# Shaping a minibinder against an Arf-GAP domain

A methionine sits in a loop on our target, between a serine and a pair of threonines, with a tyrosine nearby. The target is an Arf-GAP domain-containing protein from Bilateria, and the binder is a helical miniprotein of 84 residues. Every structure and binding effect here, however believable, is computed rather than measured.

Target sequence: FSESALEGVGNGWTVTGAKRKQEEKHLKMLREMTSLPPNRKCFDCDQRGPTYANMTVGSFVCTTCSGILRGLNPPHRVKSISMTTFTQQEIEFLQKHSNEVCKHIWLGLYDDKSSVVPDFREPQKVKEFLQEKYEKKRW

Starting binder: SEARMRRMREFLASIIRESRDLREMREKVRIMILDIEQEMEKMGEEEEEDLAMYRRMRRRLREALRLFRTDPEGFLRRLREIAQ

Predicted complex (target, then binder):
């Protein structure tokens, strides 16, 4: 209602309508990004259907990993794709990185034969794995 | 603002549908509350209607969480009601 009321003023522009349209555009762009193959799975645990963006590194992650990332030192900044608003700069940051680029940055030396893969059902083990990745920069 | 409420309900519905058990569901709801609080901190005076909706969702989710230990079926029932 309030968007329509502002648009109905007839003075040549609407703040509420423009803001809503931009939010819809950004949400559409995020959905398109997460539909791409590298982004269909959580960057940190491989669970399908990521629901959060990690704004510290530019990756897409699941809800559980978003909570763990907030507890790192320093904490990562994470945002829900569907429940929060993004700035244009944040959208562009995610477009430039995404899970594919983050793989090269954070897992460049990772070898699944020589590295212990945690049981992602055990939160403490996942946290230790993410500390190796992000705090110790093991790979 | 009605679109934001719909998206919050859909997000909660996905938590309910995709969680393997009630403990996982509770943890994801706790994380959702943190997201709601983080978004509320960004809102100014012109966003009071949205802020009120976020406060209400947070309150309802917190009320549901209080049922988890003593009434786990009530916890699930309440989350389903909120997601409608």

Each trial mutates the parent sequence, the best design so far. Mutated positions belong to the binder, and their contact partners to the target.

## Trial 1

We begin with aspartate 35 to tyrosine, glutamate 47 to aspartate and tyrosine 54 to phenylalanine. Asp35 hydrogen-bonds to Tyr52, packs against Met83 and forms a salt bridge with Arg70. Glu47 pairs with Lys19, and Tyr54 bonds to the Met83 backbone.

Predicted affinity is much lower, and no reliable pose emerges. Replacing a small, well-connected acid with a bulky ring is one plausible cause.

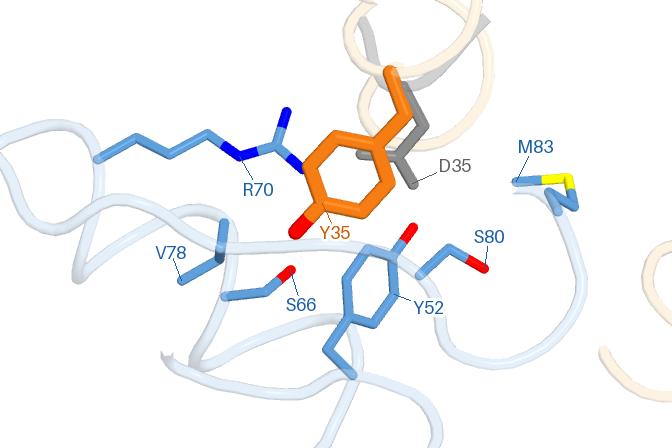
Aspartate 35 to tyrosine, overlaid on the parent's pose near Tyr52, Arg70 and Met83, with old side chains gray, new ones orange and target residues blue. Only one of the repeated predictions is pictured each time, with dashes for its possible hydrogen bonds; the text follows the consensus of the predictions, so the two can differ.

## Trial 2

Next come isoleucine 31 to threonine, lysine 42 to arginine and glutamate 47 to arginine. Ile31 rests on Thr63 and Gly67, Lys42 bonds to the Thr85 backbone near Lys79, and Glu47 pairs with Lys19.

The variant underperforms in silico, with its placement uncertain. Threonine may offer too little nonpolar surface, and Arg47 could repel Lys19.

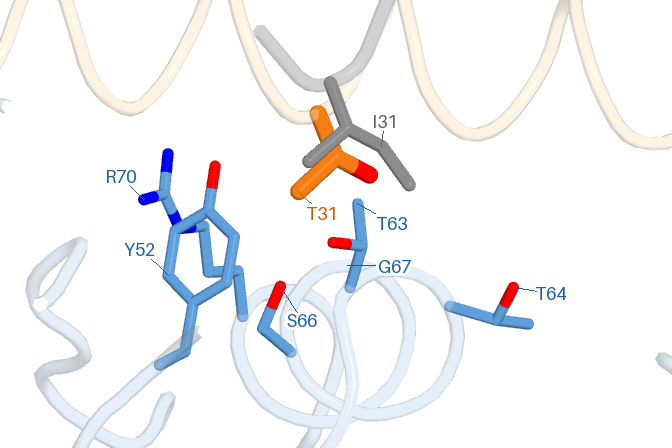
Isoleucine 31 to threonine beside target Thr63 and Gly67.

## Trial 3

Here we take arginine 7 to leucine, phenylalanine 11 to arginine and aspartate 35 to leucine. Arg7 touches Leu27 and bonds to the Ser82 backbone, Phe11 lies against Thr51, Tyr52 and Met83, and Asp35 links Tyr52 and Arg70.

The modelled interface deteriorates sharply, leaving no trustworthy pose. Both lost aromatic packing and lost charge pairing could contribute.

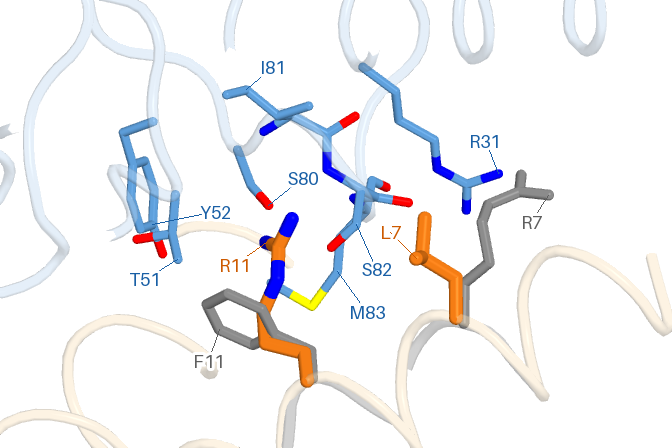
Phenylalanine 11 to arginine and arginine 7 to leucine, overlaid on the parent's pose near target Tyr52, Ser82 and Met83.

## Trial 4

Arginine 4 to phenylalanine accompanies isoleucine 31 to threonine. Arg4 forms a salt bridge with Glu23, while Ile31 covers Thr63 and Gly67.

This pair is predicted to bind more weakly and cannot be placed with confidence. Suspicion of Thr31 grows, although phenylalanine also cannot form a salt bridge.

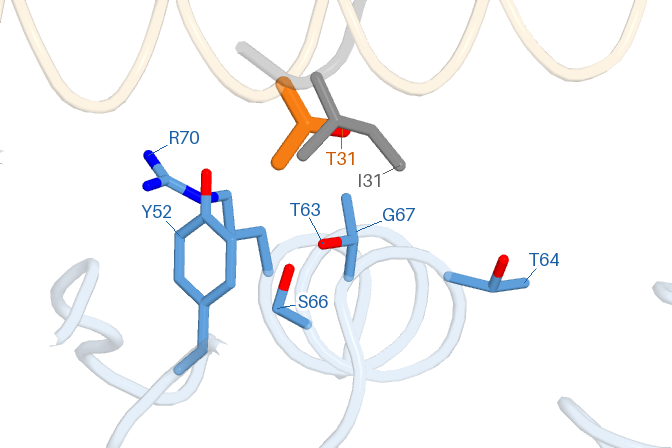
Isoleucine 31 to threonine near target Thr63, Gly67 and Arg70.

## Trial 5

Now we try aspartate 35 to isoleucine, glutamate 39 to phenylalanine and glutamate 47 to aspartate. Asp35 engages Tyr52 and Arg70, Glu39 packs on Thr84 and bonds to Thr85, and Glu47 meets Lys19.

The combination is predicted to be strongly deleterious, and its pose is unresolved. Two acids become hydrocarbons, probably leaving their polar partners unsatisfied.

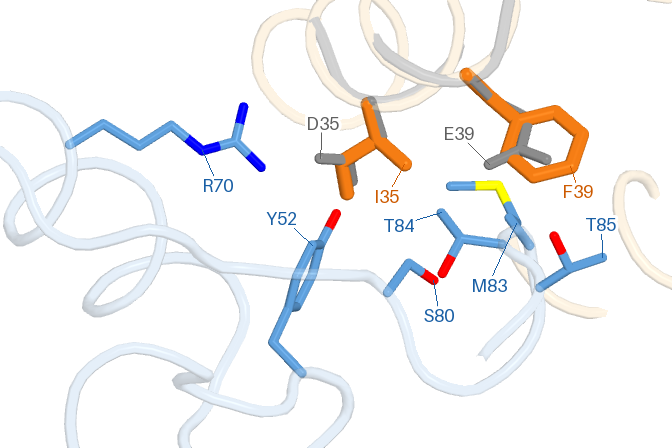
Aspartate 35 to isoleucine and glutamate 39 to phenylalanine, overlaid on the parent's pose near target Tyr52, Arg70 and Thr85.

## Trial 6

The mutations are glutamate 39 to lysine and tyrosine 54 to phenylalanine. The original residues hydrogen-bond to Thr85 and the Met83 backbone, respectively.

Predicted affinity is far lower, with no dependable pose. Lysine cannot accept hydrogen bonds as glutamate does, which may matter, but the mutations cannot be separated.

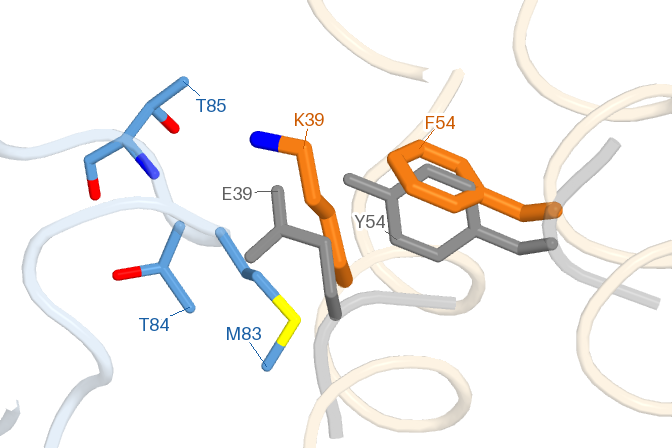
Glutamate 39 to lysine and tyrosine 54 to phenylalanine beside target Met83, Thr84 and Thr85.

## Trial 7

We combine serine 1 to histidine, leucine 34 to phenylalanine and glutamate 39 to serine. Ser1 has no stable partner, Leu34 grazes Arg70, and Glu39 contacts Thr84 and Thr85.

In silico, this variant underperforms badly and finds no convincing pose. Serine may be too short to reach the threonines.

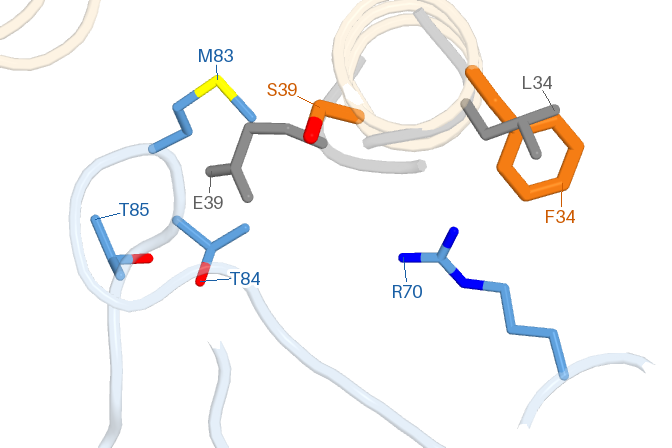
Glutamate 39 to serine and leucine 34 to phenylalanine near target Arg70, Thr84 and Thr85.

## Trial 8

Consider isoleucine 15 to threonine with isoleucine 31 to leucine. Ile15 makes no lasting target contact, and Ile31 sits on Thr63 and Gly67.

The modelled interface improves, and this becomes the parent sequence. Thr15 remains uninvolved, while Leu31 packs against Gly67 and Arg70. The binder's Phe11 gains Ser82 and its Asp35 gains Ser80, though its Arg7 loses the Ser82 bond. Leucine's branching may fit this surface better, but its effect is not isolated.

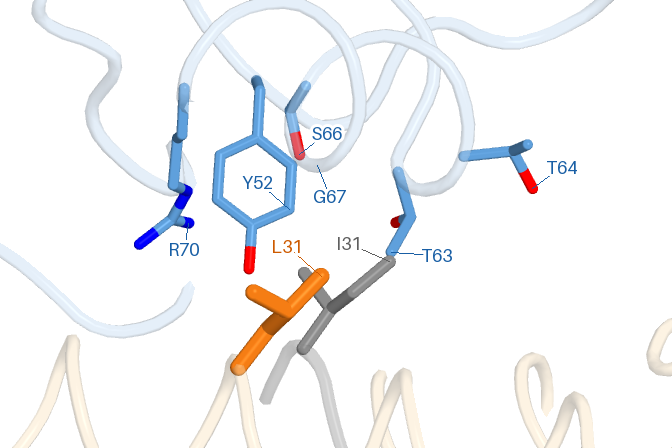
Isoleucine 31 to leucine among target Thr63, Gly67 and Arg70.

## Trial 9

Leucine 31 to methionine comes with tyrosine 54 to tryptophan. Leu31 covers Gly67 and Arg70, and Tyr54 bonds to the Met83 backbone.

The design is predicted to bind much more weakly, in no well-defined position. Methionine's flexibility or tryptophan's bulk could be responsible.

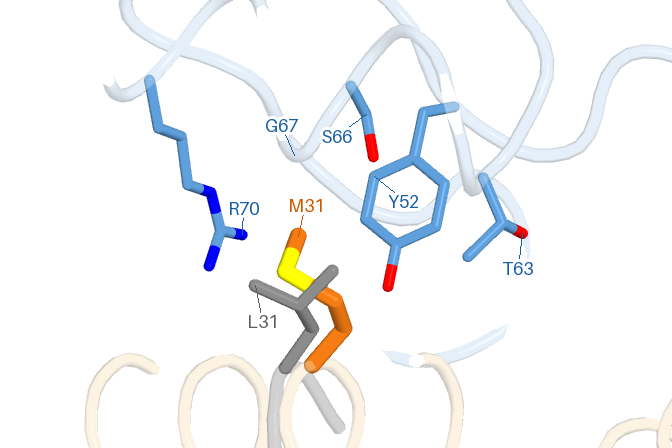
Leucine 31 to methionine near target Gly67 and Arg70.

## Trial 10

We turn to leucine 31 to histidine, lysine 42 to serine and aspartate 50 to asparagine. Leu31 lies on Gly67 and Arg70, Lys42 bonds to Thr85, and Asp50 brushes the target's Arg20.

Together they are predicted to be highly deleterious. His31 keeps Gly67 but loses Arg70, while Ser42 and Asn50 have no steady partners. A polar ring may substitute poorly for leucine.

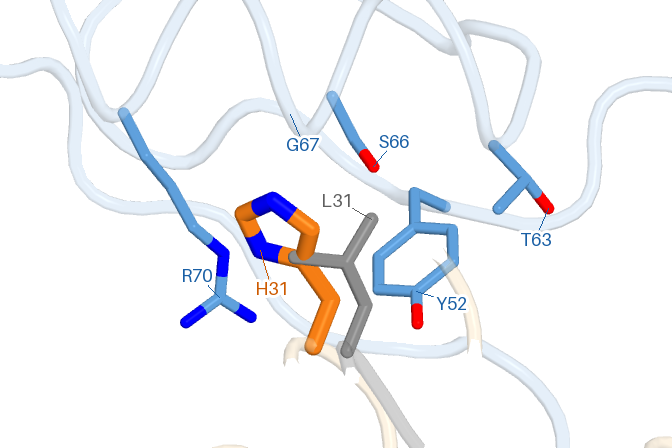
Leucine 31 to histidine beside target Gly67 and Arg70.

## Trial 11

This trial takes lysine 28 to histidine. Lys28 packs against Thr63.

Predicted affinity is higher, and the mutation joins the parent sequence. His28 keeps Thr63 and adds a hydrogen bond to Thr64, although some packing is lost elsewhere, including the binder's Asp35 against Met83. The compact ring probably presents a polar nitrogen where the threonine can use it.

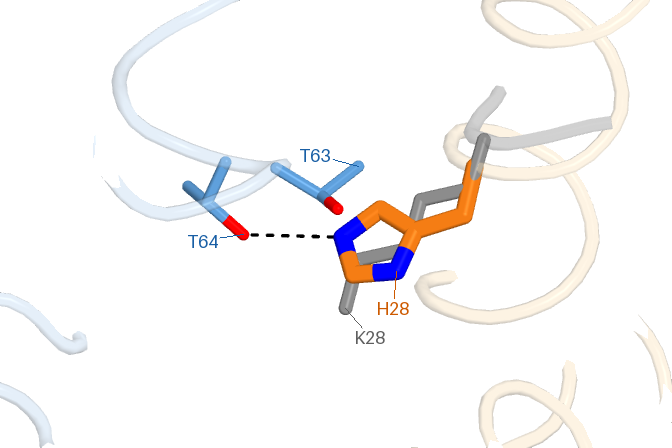
Lysine 28 to histidine beside target Thr63 and Thr64.

## Trial 12

Next are alanine 3 to arginine, phenylalanine 11 to glutamine and lysine 42 to arginine. Ala3 has no regular partner, Phe11 covers Thr51, Tyr52, Ser82 and Met83, and Lys42 bonds to Thr85.

The modelled interface deteriorates. Arg3 pairs with Glu24 but approaches the target's positive Arg20, and Arg42 only skims Thr85. Gln11 bonds to Ser80 and Ser82 but leaves Thr51 and Tyr52, possibly a poor exchange.

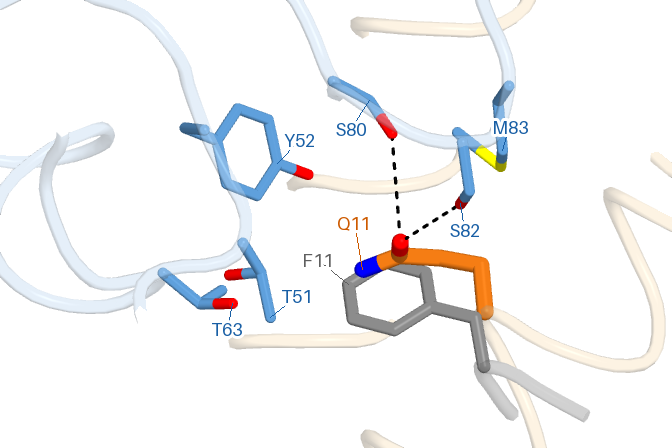
Phenylalanine 11 to glutamine among target Tyr52, Ser80, Ser82 and Met83.

## Trial 13

We test arginine 20 to methionine, leucine 31 to isoleucine and leucine 34 to phenylalanine. The binder's Arg20 packs against the like-charged Arg121, Leu31 covers Gly67 and Arg70, and Leu34 grazes Arg70.

Predicted affinity is much lower. Met20 still touches Arg121, Phe34 makes only glancing contact, and Ile31 shifts to Tyr52. Losing leucine's packing, along with the binder's Lys42 bond to Thr85, may outweigh any relief of repulsion.

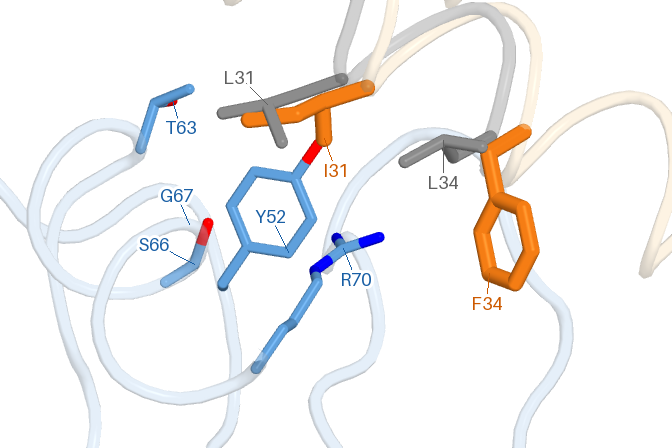
Leucine 31 to isoleucine and leucine 34 to phenylalanine near target Tyr52, Gly67 and Arg70.

## Trial 14

Phenylalanine 11 to glutamine now appears alone. The ring spans Thr51, Tyr52, Ser82 and Met83.

The mutant is predicted to bind more weakly. Gln11 keeps Met83 and bonds to Ser82, but abandons Thr51 and Tyr52. Here we can assign the loss to this position: a hydrogen bond apparently cannot replace broad aromatic packing.

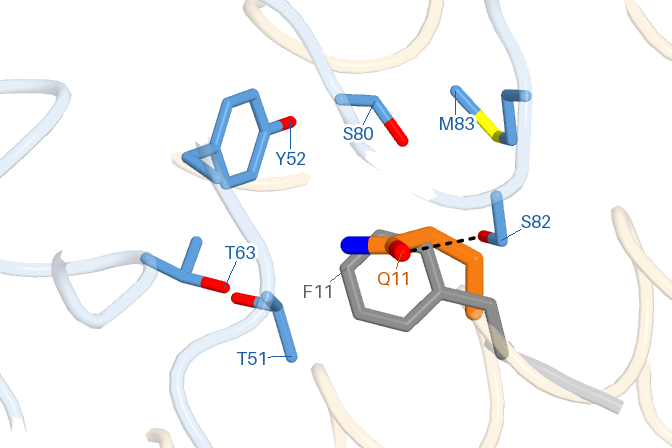
Phenylalanine 11 to glutamine near target Thr51, Tyr52, Ser82 and Met83.

## Trial 15

We lengthen aspartate 50 to glutamate. In this parent, Asp50 has no consistent target contact.

The mutation is predicted to be neutral and is not kept. Glu50 also lacks a partner, which probably explains the indifference.

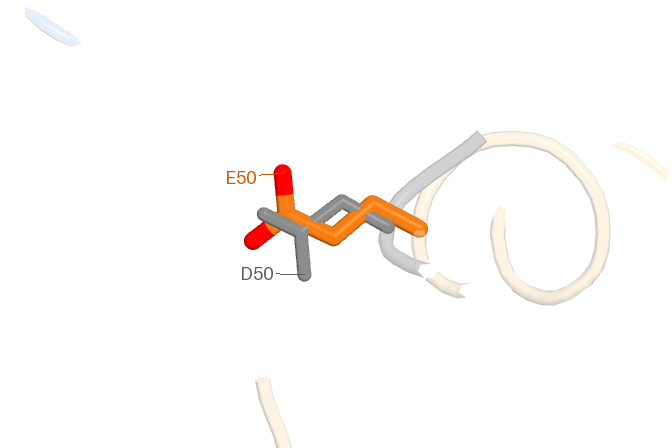
Aspartate 50 to glutamate, with no target residue close enough to draw.

## Trial 16

Now take lysine 42 to threonine. Lys42 bonds to the Thr85 backbone while sitting near the positive Lys79.

Predicted affinity is about the same, so the parent sequence stands. Thr42 scarcely reaches Thr85. Losing the bond and relieving the repulsion may roughly cancel.

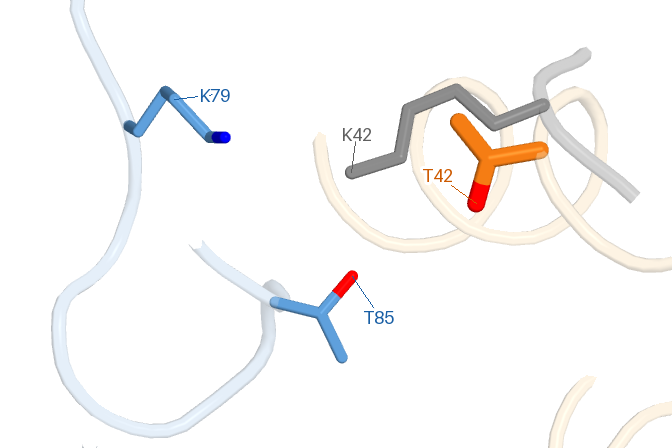
Lysine 42 to threonine near target Lys79 and Thr85.

## Trial 17

We combine lysine 42 to arginine, glutamate 47 to aspartate and tyrosine 54 to leucine. The parent residues engage the Thr85 backbone, Lys19 and the Met83 backbone, respectively.

This variant outperforms in silico, and all three mutations carry forward. Arg42, still near Lys79, bonds to both the backbone and side chain of Thr85. Asp47 keeps the salt bridge, and Leu54 makes no steady contact, so the tyrosine's bond is dispensable here. The added Thr85 bond may help, but Arg42 and Asp47 also appeared in weaker designs, and no single mutation earns the credit.

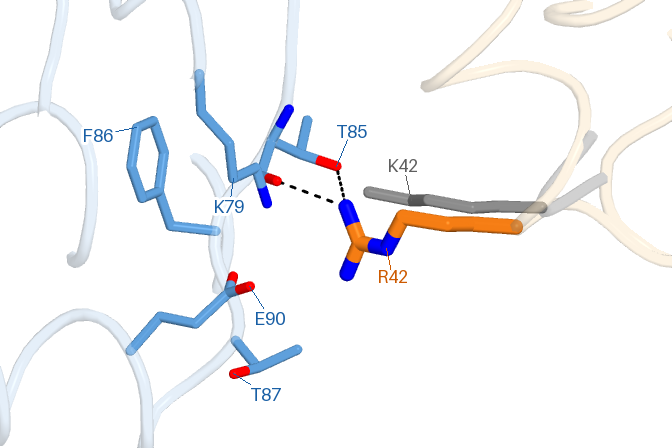
Lysine 42 to arginine near target Lys79, Thr85 and Glu90.

## Trial 18

Phenylalanine 11 to glutamine is paired with aspartate 50 to glutamate. Phe11 covers Thr51, Tyr52, Ser82 and Met83. Asp50, though near Glu23, now forms a salt bridge with the target's Arg20.

The modelled interface deteriorates greatly. Gln11 again leaves Thr51 and Tyr52, Glu50 loses the salt bridge, and the binder's Arg4 swaps Glu23 for Met83 and Thr85. The once-neutral mutation at 50 may be costly now that aspartate has a partner.

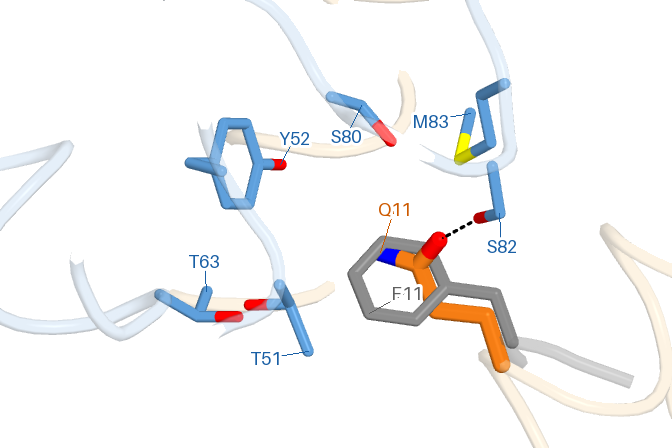
Phenylalanine 11 to glutamine beside target Thr51, Tyr52 and Met83.

## What this target wants

The best design comes from trial 17. It carries Thr15, His28, Leu31, Arg42, Asp47 and Leu54, has a confidently modelled interface, and is predicted to bind far more tightly than the start.

Final binder: SEARMRRMREFLASTIRESRDLREMREHVRLMILDIEQEMERMGEEDEEDLAMLRRMRRRLREALRLFRTDPEGFLRRLREIAQ

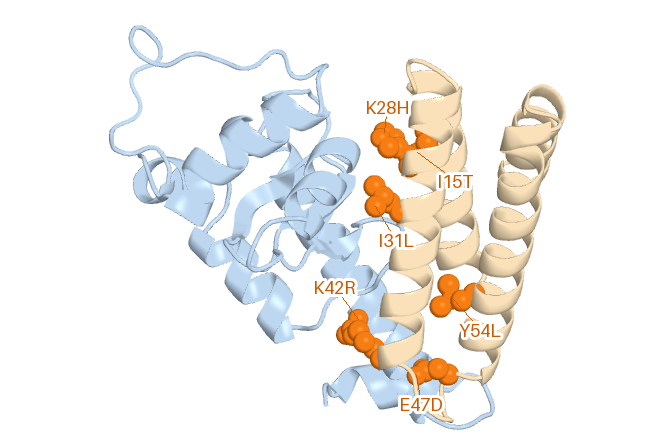
The final complex, with the target pale blue, the binder pale orange and side chains that differ from the start as orange spheres.

The predictions favor nonpolar cover for the target's Met83, supplied by the binder's Met8, Phe11, Met32 and Ile36, with the ring at 11 extending over Thr51 and Tyr52. Along the binder's second helix, they favor histidine at 28 for Thr63 and Thr64, leucine at 31 for Gly67 and Arg70, aspartate at 35 for Tyr52 and Arg70, and glutamate at 39 for Thr84 and Thr85.

At the edges, the binder's Arg4, Asp47 and Asp50 meet opposite charges on the target's Glu23, Lys19 and Arg20. Arginine at 42 can bond to Thr85, though that position seems more forgiving.

The predictions argue against trading Phe11 for a polar residue. They also discourage replacing Leu31, Asp35 or Glu39, or putting phenylalanine or tryptophan at 54, although that evidence comes entirely from combined mutations.